Our target is a WG repeat-containing protein from Bacteroidota, possibly just one domain of it: MLKKTKQILTVLTLACNFGCNCSSNSLSGLSSNNIQVDREYASIILSNGEDRLKMITYDSNPKFGSKCGFVNSFGDTVINFGKYEVFDTVNFQSYAIVKGENGIHGINRNGQIMFDAYLYGDFQLDEFSDGLLRVERNGKIGFINKKGEIVIQCQFECAENFENGQAKVALECNYNSTIMNQVEMKSNNWYFINKKGNKIKTPKHSL

And here is the nanobody we start from: QVQLQESGGGLVQPGGSLRLSCAASGTDSGINDMGWYRQAPGKERELVASIMSSGRKVYAESVEGRFTISRDNVKNTLYLQMNSLKPEDTAMYYCRDYWHNSWGQGTQVTVSS

Computed backbone of the complex, before any changes:
Amino acid sequence: MLKKTKQILTVLTLACNFGCNCSSNSLSGLSSNNIQVDREYASIILSNGEDRLKMITYDSNPKFGSKCGFVNSFGDTVINFGKYEVFDTVNFQSYAIVKGENGIHGINRNGQIMFDAYLYGDFQLDEFSDGLLRVERNGKIGFINKKGEIVIQCQFECAENFENGQAKVALECNYNSTIMNQVEMKSNNWYFINKKGNKIKTPKHSL
Amino acid sequence: QVQLQESGGGLVQPGGSLRLSCAASGTDSGINDMGWYRQAPGKERELVASIMSSGRKVYAESVEGRFTISRDNVKNTLYLQMNSLKPEDTAMYYCRDYWHNSWGQGTQVTVSS
């Protein structure tokens, strides 16, 4: 049962520059995506960089499955009404979690699917932990930062959240339910990674 | 709103197989995150298997290796292939659509000699 569908209207958007891919926004020998994003943010930093997309809907109380679209601060349609539906609360600065035709997705400002939402337990959206969020591509788990960029590629069958700069992950894993309908991740091949996705030493166990 | 209709249950001998189907209708978005549950007399309903739109599958420990969940998004149908059936698999089997929080009416599976 989905228990929470909230519409949050975020009015205050500092007009900071940005659009596509981001980094230092150096040009020429760099990715054109980074250049366009940085140039957009740089030219109207307070207006473009903080410009959240506003959800448009015909429902006075948007809920899971309500059709939606997205407009910029100038009122231009960026993502056509009806391309996606409301999943939960939408705060669309760099990405949003939406209901698509075949999944719950993270989308960029162009409405392109970047990843699938990680829904743990009984259909619950995951939360950021240590600044990283679990996401999926083709059933494999990876991690995004708060901008929605994949910083650890989707490769793990199971992953716990980051705590204290490390996460426990497994390349081979099974998901089992108990008699109490709790979901457990089971693997013989757990190991730890840092926030860059590099394997680190496993804590020693007393023998 | 969403209508779920299970079929494929019946009486089968131990070691036999059954394939359950759950046809969904009355939905614009089709099926996505789905599950099979079962309830034996005097027991609580338990998750048997689920499949998410991401492809992730969950199985009860008691059925892992014997049951396979799958779906056909063209037919809007969820399946449960049940092999090596045991008497303890006897139960009413229910289909659930998580997106619409909907349940089917159930199909009986009875495993007995």

Numbering runs straight along each chain, with no antibody scheme. Nothing here is measured: every structure and every effect on binding is a prediction.

Let's look at the site. The binder's CDR2 pairs backbone to backbone with the target's strand around Y175 to S177 and also reaches target E136. CDR3 meets an aromatic patch containing target F64 and F123, beside the acidic D122, while CDR1 touches target N102 and F123. Each round makes substitutions in the working design, our best binder so far, and is judged against it.

## Round 1: S54Q+R56Q

Binder S54 hydrogen-bonds to target E136 and G139. Binder R56 lies against target Y118 and Y175 and forms a salt bridge with E136.

The binder bearing S54Q+R56Q is predicted to stick far worse than the working design. It has no reliable placement on the target. Losing the charge opposite E136 is a plausible cause, but we can't separate the substitutions.

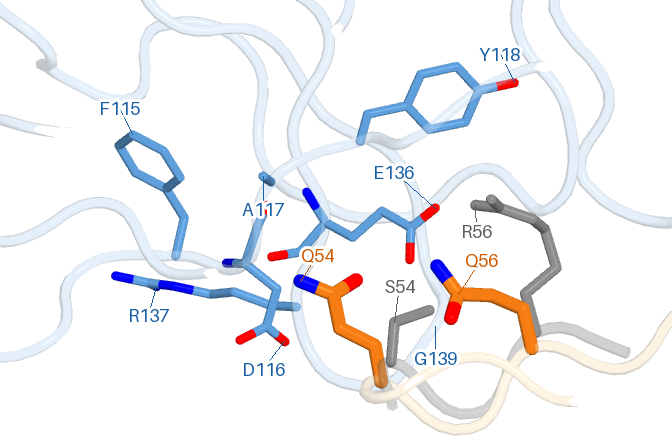
S54Q+R56Q overlaid on the earlier pose near target Y118, E136 and G139, with old side chains gray, new ones orange and target residues blue. Here and below, any dashes link polar atoms that lie close in one sampled model; the text goes by what most predictions agree on, which may be fewer bonds.

## Round 2: R56Y+Y98F

Here the salt-bridging arginine changes along with binder Y98, which rests on target F123.

Predicted engagement by the R56Y+Y98F variant wanes sharply, and no trustworthy complex emerges. Tyrosine could suit the aromatic neighbors but cannot supply a positive charge. The hydroxyl lost at 98 may also matter.

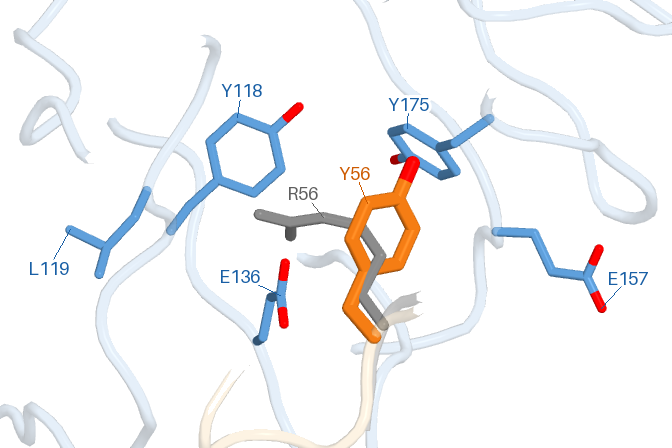
R56Y overlaid on the earlier pose, among target Y118, E136 and Y175.

## Round 3: Y59F

Binder Y59 uses its backbone to hydrogen-bond with target Y175, N176 and S177.

The Y59F variant's predicted engagement remains about steady. Those bonds survive, though the binder moves and its W99 leaves target F64. Backbone pairing presumably has no need of the hydroxyl. We keep the starting design.

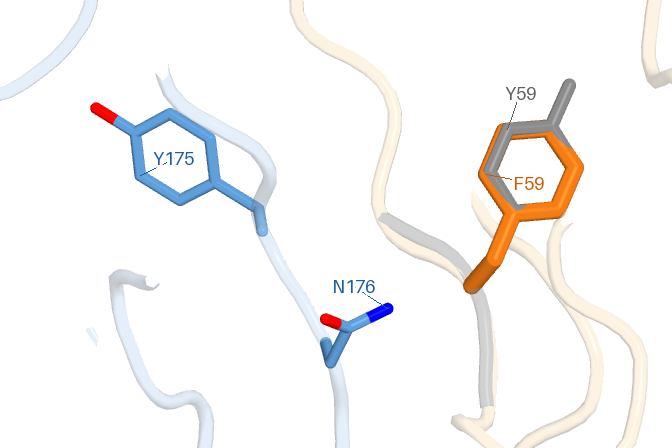
Y59F beside target Y175 and N176, with the old binder overlaid on the new pose.

## Round 4: D33I+S53T

Binder D33 sits against target F123, and S53 just grazes target N102 and G103.

For D33I+S53T, the computed call is worse. I33 still meets F123, T53 settles against G103, and the binder repositions. Both newcomers branch close to the backbone and may fit awkwardly, but the contacts don't explain the loss.

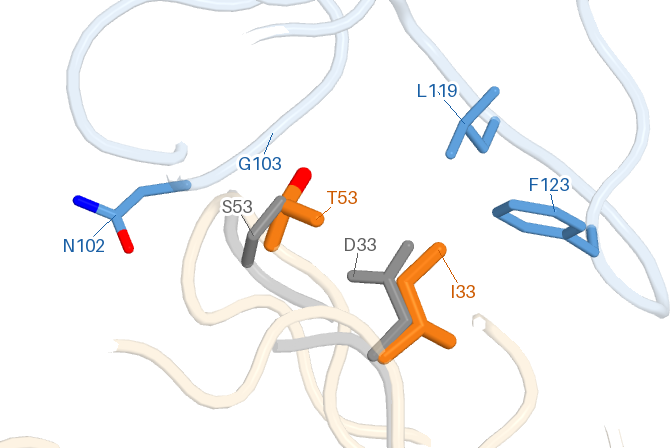
D33I+S53T near target N102, G103 and F123, with the old binder overlaid on the new pose.

## Round 5: S54T

Binder S54, remember, bonds to target E136 and, through its backbone, to G139.

Honestly, the S54T mutant looks like an improvement in the prediction. As the binder adjusts, threonine gives up the G139 bond, keeps the one to E136, and nestles against target D116 and E136. Its extra methyl probably fills space while the hydroxyl still serves the acid. We carry S54T forward.

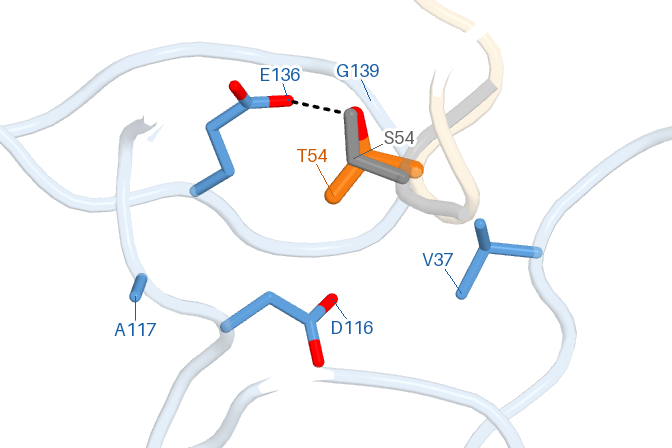
S54T with target D116, E136 and G139.

## Round 6: Y59F+Y98T

Binder Y59 pairs with the target strand, and Y98 leans on target F123.

The binder bearing Y59F+Y98T is predicted to stick better. F59 keeps the backbone bonds, while T98 only brushes target D122 and F123. The binder reseats, with its I31 replacing N32 against target N102. That rearrangement may help, but neither substitution is tested alone in this background. Both join the working design.

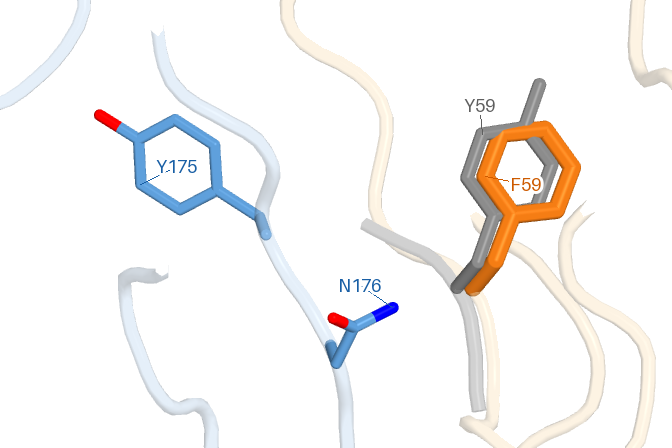
Y59F next to target Y175 and N176.

## Round 7: G30Y+W99Y

Binder G30 has no lasting target contact. W99 spreads across target F64, K99, G103, I104 and F123.

Modelled engagement by G30Y+W99Y wanes. Y30 reaches target K99 and E101, but Y99 loses G103 and I104, and binder I31 leaves target N102. The smaller ring seems to cover this patch less well here.

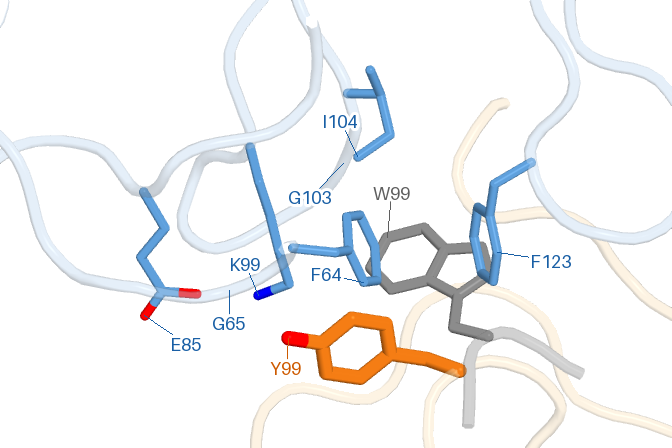
W99Y among target F64, K99, G103, I104 and F123.

## Round 8: W99Y

Now the tryptophan spanning that patch changes by itself.

The W99Y variant's predicted engagement fades steeply. Tyrosine retains only target F64 and F123, the binder moves, and its I31 again loses target N102. In this background, tryptophan's breadth is probably what reaches target K99, G103 and I104.

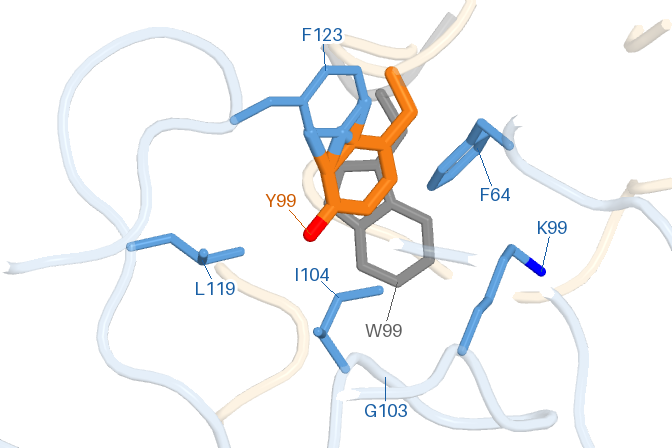
W99Y with target F64, K99, I104 and F123.

## Round 9: K57M+W99Y

We pair the same tryptophan substitution with one at binder K57, which scarcely meets target Y175.

For K57M+W99Y, the computed call is worse. In an altered pose, M57 finds target N34, binder D33 regains target F123, and Y99 touches target F64, K99 and F123. The drop is smaller than with W99Y alone, so methionine appears to compensate in part.

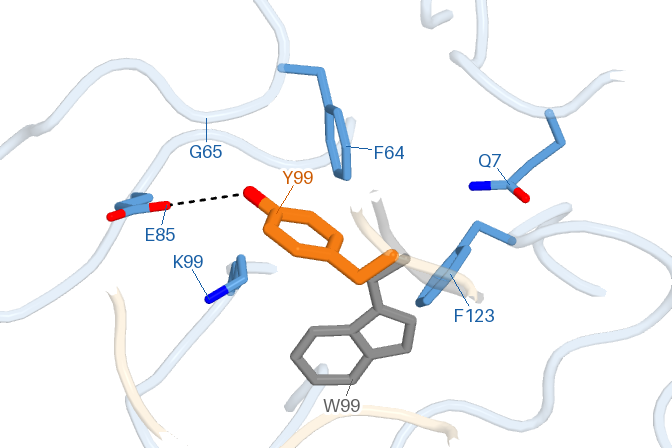
W99Y near target F64, K99 and F123, with the old binder overlaid on the new pose.

## Round 10: S53G+V58H+H100A

Binder S53 skims target N102 and G103, V58 tucks against target Y175, N176, S177 and V183, and H100 touches target F64.

Honestly, the S53G+V58H+H100A mutant looks like a big predicted step backward. It finds no convincing placement. A larger, polar histidine may not fit valine's niche, though any of these changes could contribute.

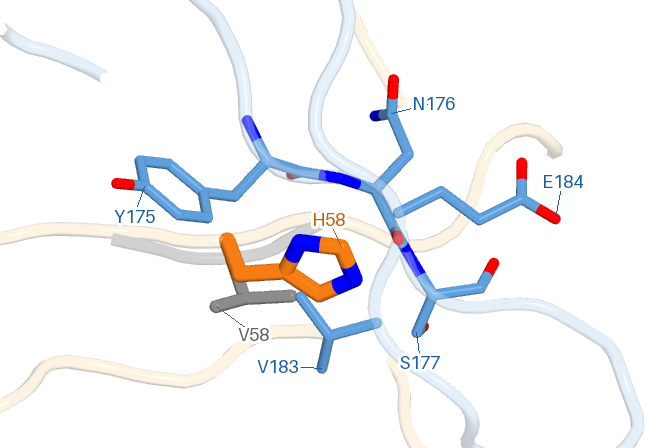
V58H overlaid on the earlier pose, against target Y175, N176, S177 and V183.

## Round 11: G30Y

This time only binder G30 changes, a residue with no persistent partner on the target.

The binder bearing G30Y is predicted to stick worse. The ring hardly reaches target E101, and neighboring binder I31 loses target N102. Perhaps glycine permits a loop shape that tyrosine disturbs.

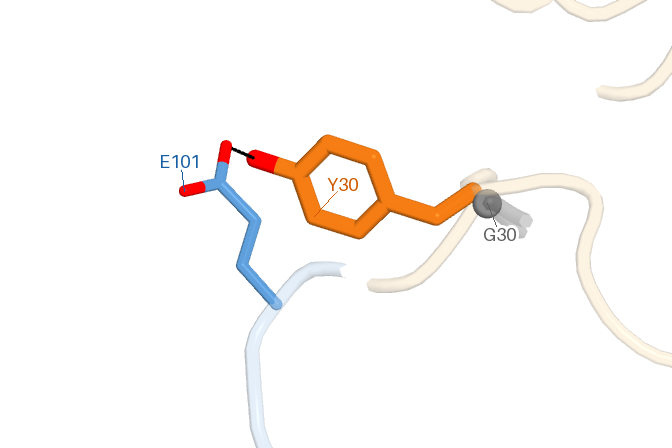
G30Y near target E101.

## Round 12: D33Q+R56L+T98G

Binder D33 lightly touches target L119, and T98 brushes target D122 and F123. R56, besides its salt bridge and tyrosine contacts, now bonds to the backbone of target L119.

Computed engagement by D33Q+R56L+T98G wanes drastically, leaving no dependable pose. Leucine can make neither of arginine's polar interactions, a likely cost, although the other substitutions cloud the picture.

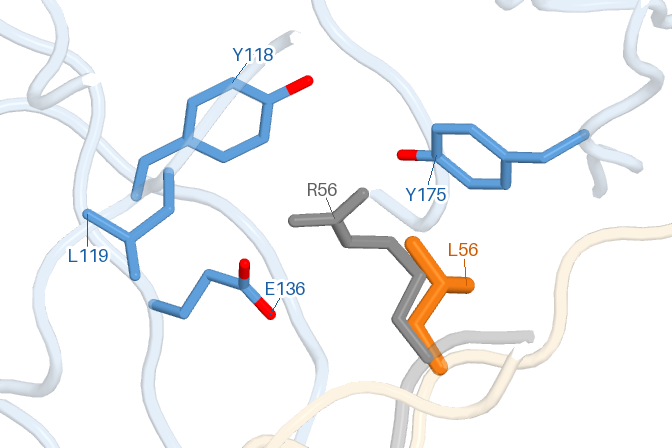
R56L overlaid on the earlier pose, near target Y118, L119, E136 and Y175.

## Round 13: K57M+T98Y+W99Y

Binder K57 and T98 make only glancing contacts, with target Y175 and with D122 and F123 respectively, while W99 covers the aromatic patch.

The K57M+T98Y+W99Y variant's predicted engagement intensifies. The binder resettles with M57 against target N34 and Y98 against target F123. Y99 contacts target F64, F87, K99, I104 and F123, and hydrogen-bonds to E85. Binder D33 returns to target F123, and N32 takes over from I31 at target N102 while bonding to the backbone of E101.

Compare round 9: the only difference is T98Y. A ring at 98 probably helps seat the loop so that Y99 can use its hydroxyl. We carry the whole set forward.

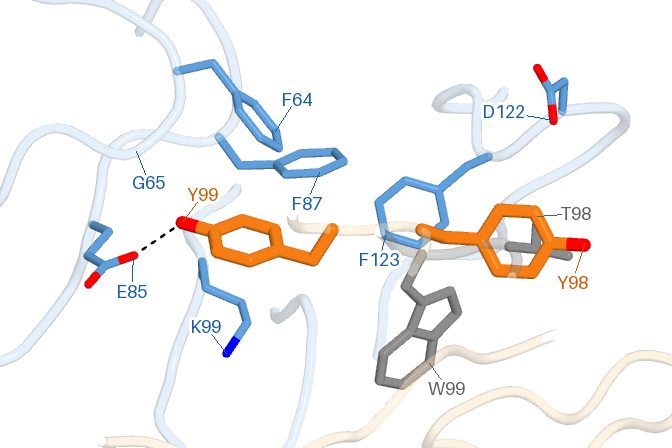
T98Y+W99Y with target F64, E85, F87, K99 and F123.

## Round 14: R56P+F59Y

Binder R56 engages target Y118, L119, E136 and Y175, and F59 pairs with the target strand.

For R56P+F59Y, the computed call is far worse, with no credible complex. Proline removes the charge and constrains the backbone. It is the likelier culprit, since the two rings at 59 perform similarly in round 3.

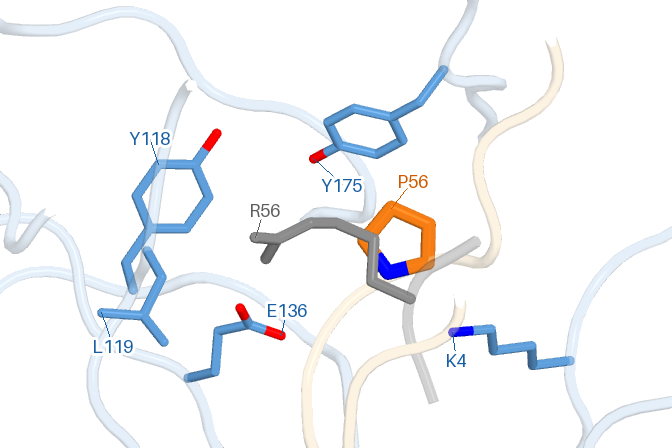
R56P overlaid on the earlier pose, near target Y118, L119, E136 and Y175.

## Round 15: V58L

Binder V58 occupies the niche formed by target Y175, N176, S177 and V183.

Honestly, the V58L mutant looks like a major step backward in the prediction, and its placement becomes uncertain. Leucine is hydrophobic too, so shape seems to be the issue: it is longer, and less inclined than valine to form a strand.

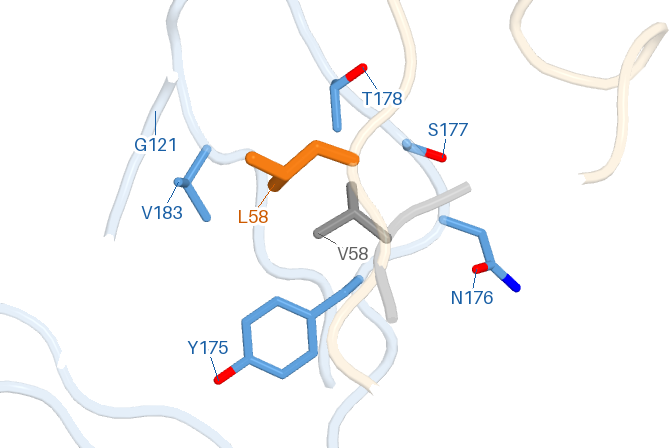
V58L overlaid on the earlier pose, beside target Y175, N176, S177 and V183.

## Round 16: N32H+I51L+M52W

Binder N32 bonds to the backbone of target E101 and touches N102. I51 has no regular target contact, and M52 grazes target F123.

The binder bearing N32H+I51L+M52W is predicted to stick worse. H32 preserves the old contacts, L51 stays clear, and W52 presses against target L119 and F123. Binder T54 gains a backbone bond to target G139, but Y99 loses target F87. The added bulk may disturb CDR3, though we can't single out a substitution.

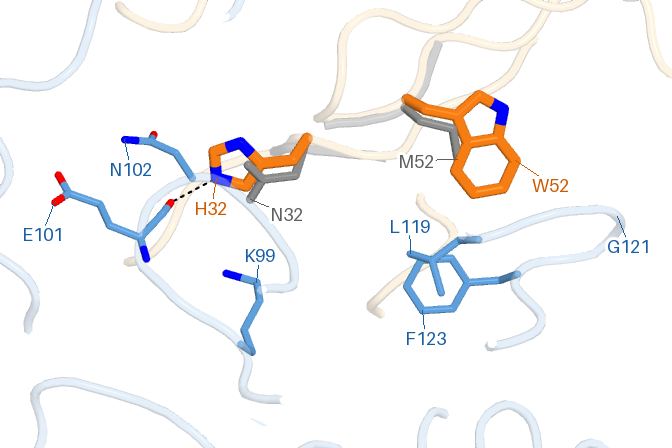
N32H+M52W near target E101, N102, L119 and F123, with the old binder overlaid on the new pose.

## What this target wants

Our best design comes from round 13 and differs from the start by S54T+K57M+Y59F+W99Y. It has a confidently modelled interface and is predicted to bind far better than the starting nanobody.

Here is its sequence: QVQLQESGGGLVQPGGSLRLSCAASGTDSGINDMGWYRQAPGKERELVASIMSTGRMVFAESVEGRFTISRDNVKNTLYLQMNSLKPEDTAMYYCRDYYHNSWGQGTQVTVSS

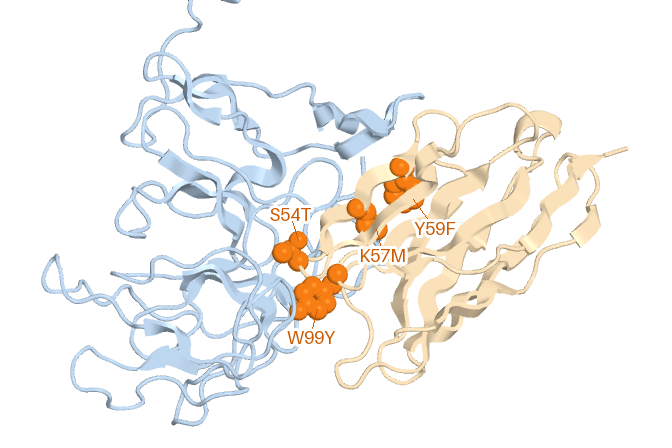
The whole final complex, with the target pale blue, the binder pale orange and side chains that differ from the start as orange spheres.

In the binder's CDR2, the predictions favor threonine at 54 and arginine at 56, both facing target E136. They favor compact valine at 58 and backbone pairing at 59, where phenylalanine or tyrosine serves. Methionine at 57 adds contact with target N34.

In CDR3, they favor tyrosines at 98 and 99 together, covering the patch around target F123 and reaching E85. With threonine at 98, tryptophan is the better choice at 99. Binder N32 and D33 support the interface, as do the salt bridges from binder R96 to target D122 and from binder E61 to target K186, though those bridges go untested.

The predictions argue against enlarging binder residue 58, putting tyrosine at 30, or replacing R56, which always goes badly here, though it never changes alone. And they favor judging neighbors together, because what suits position 99 depends on what sits at 98.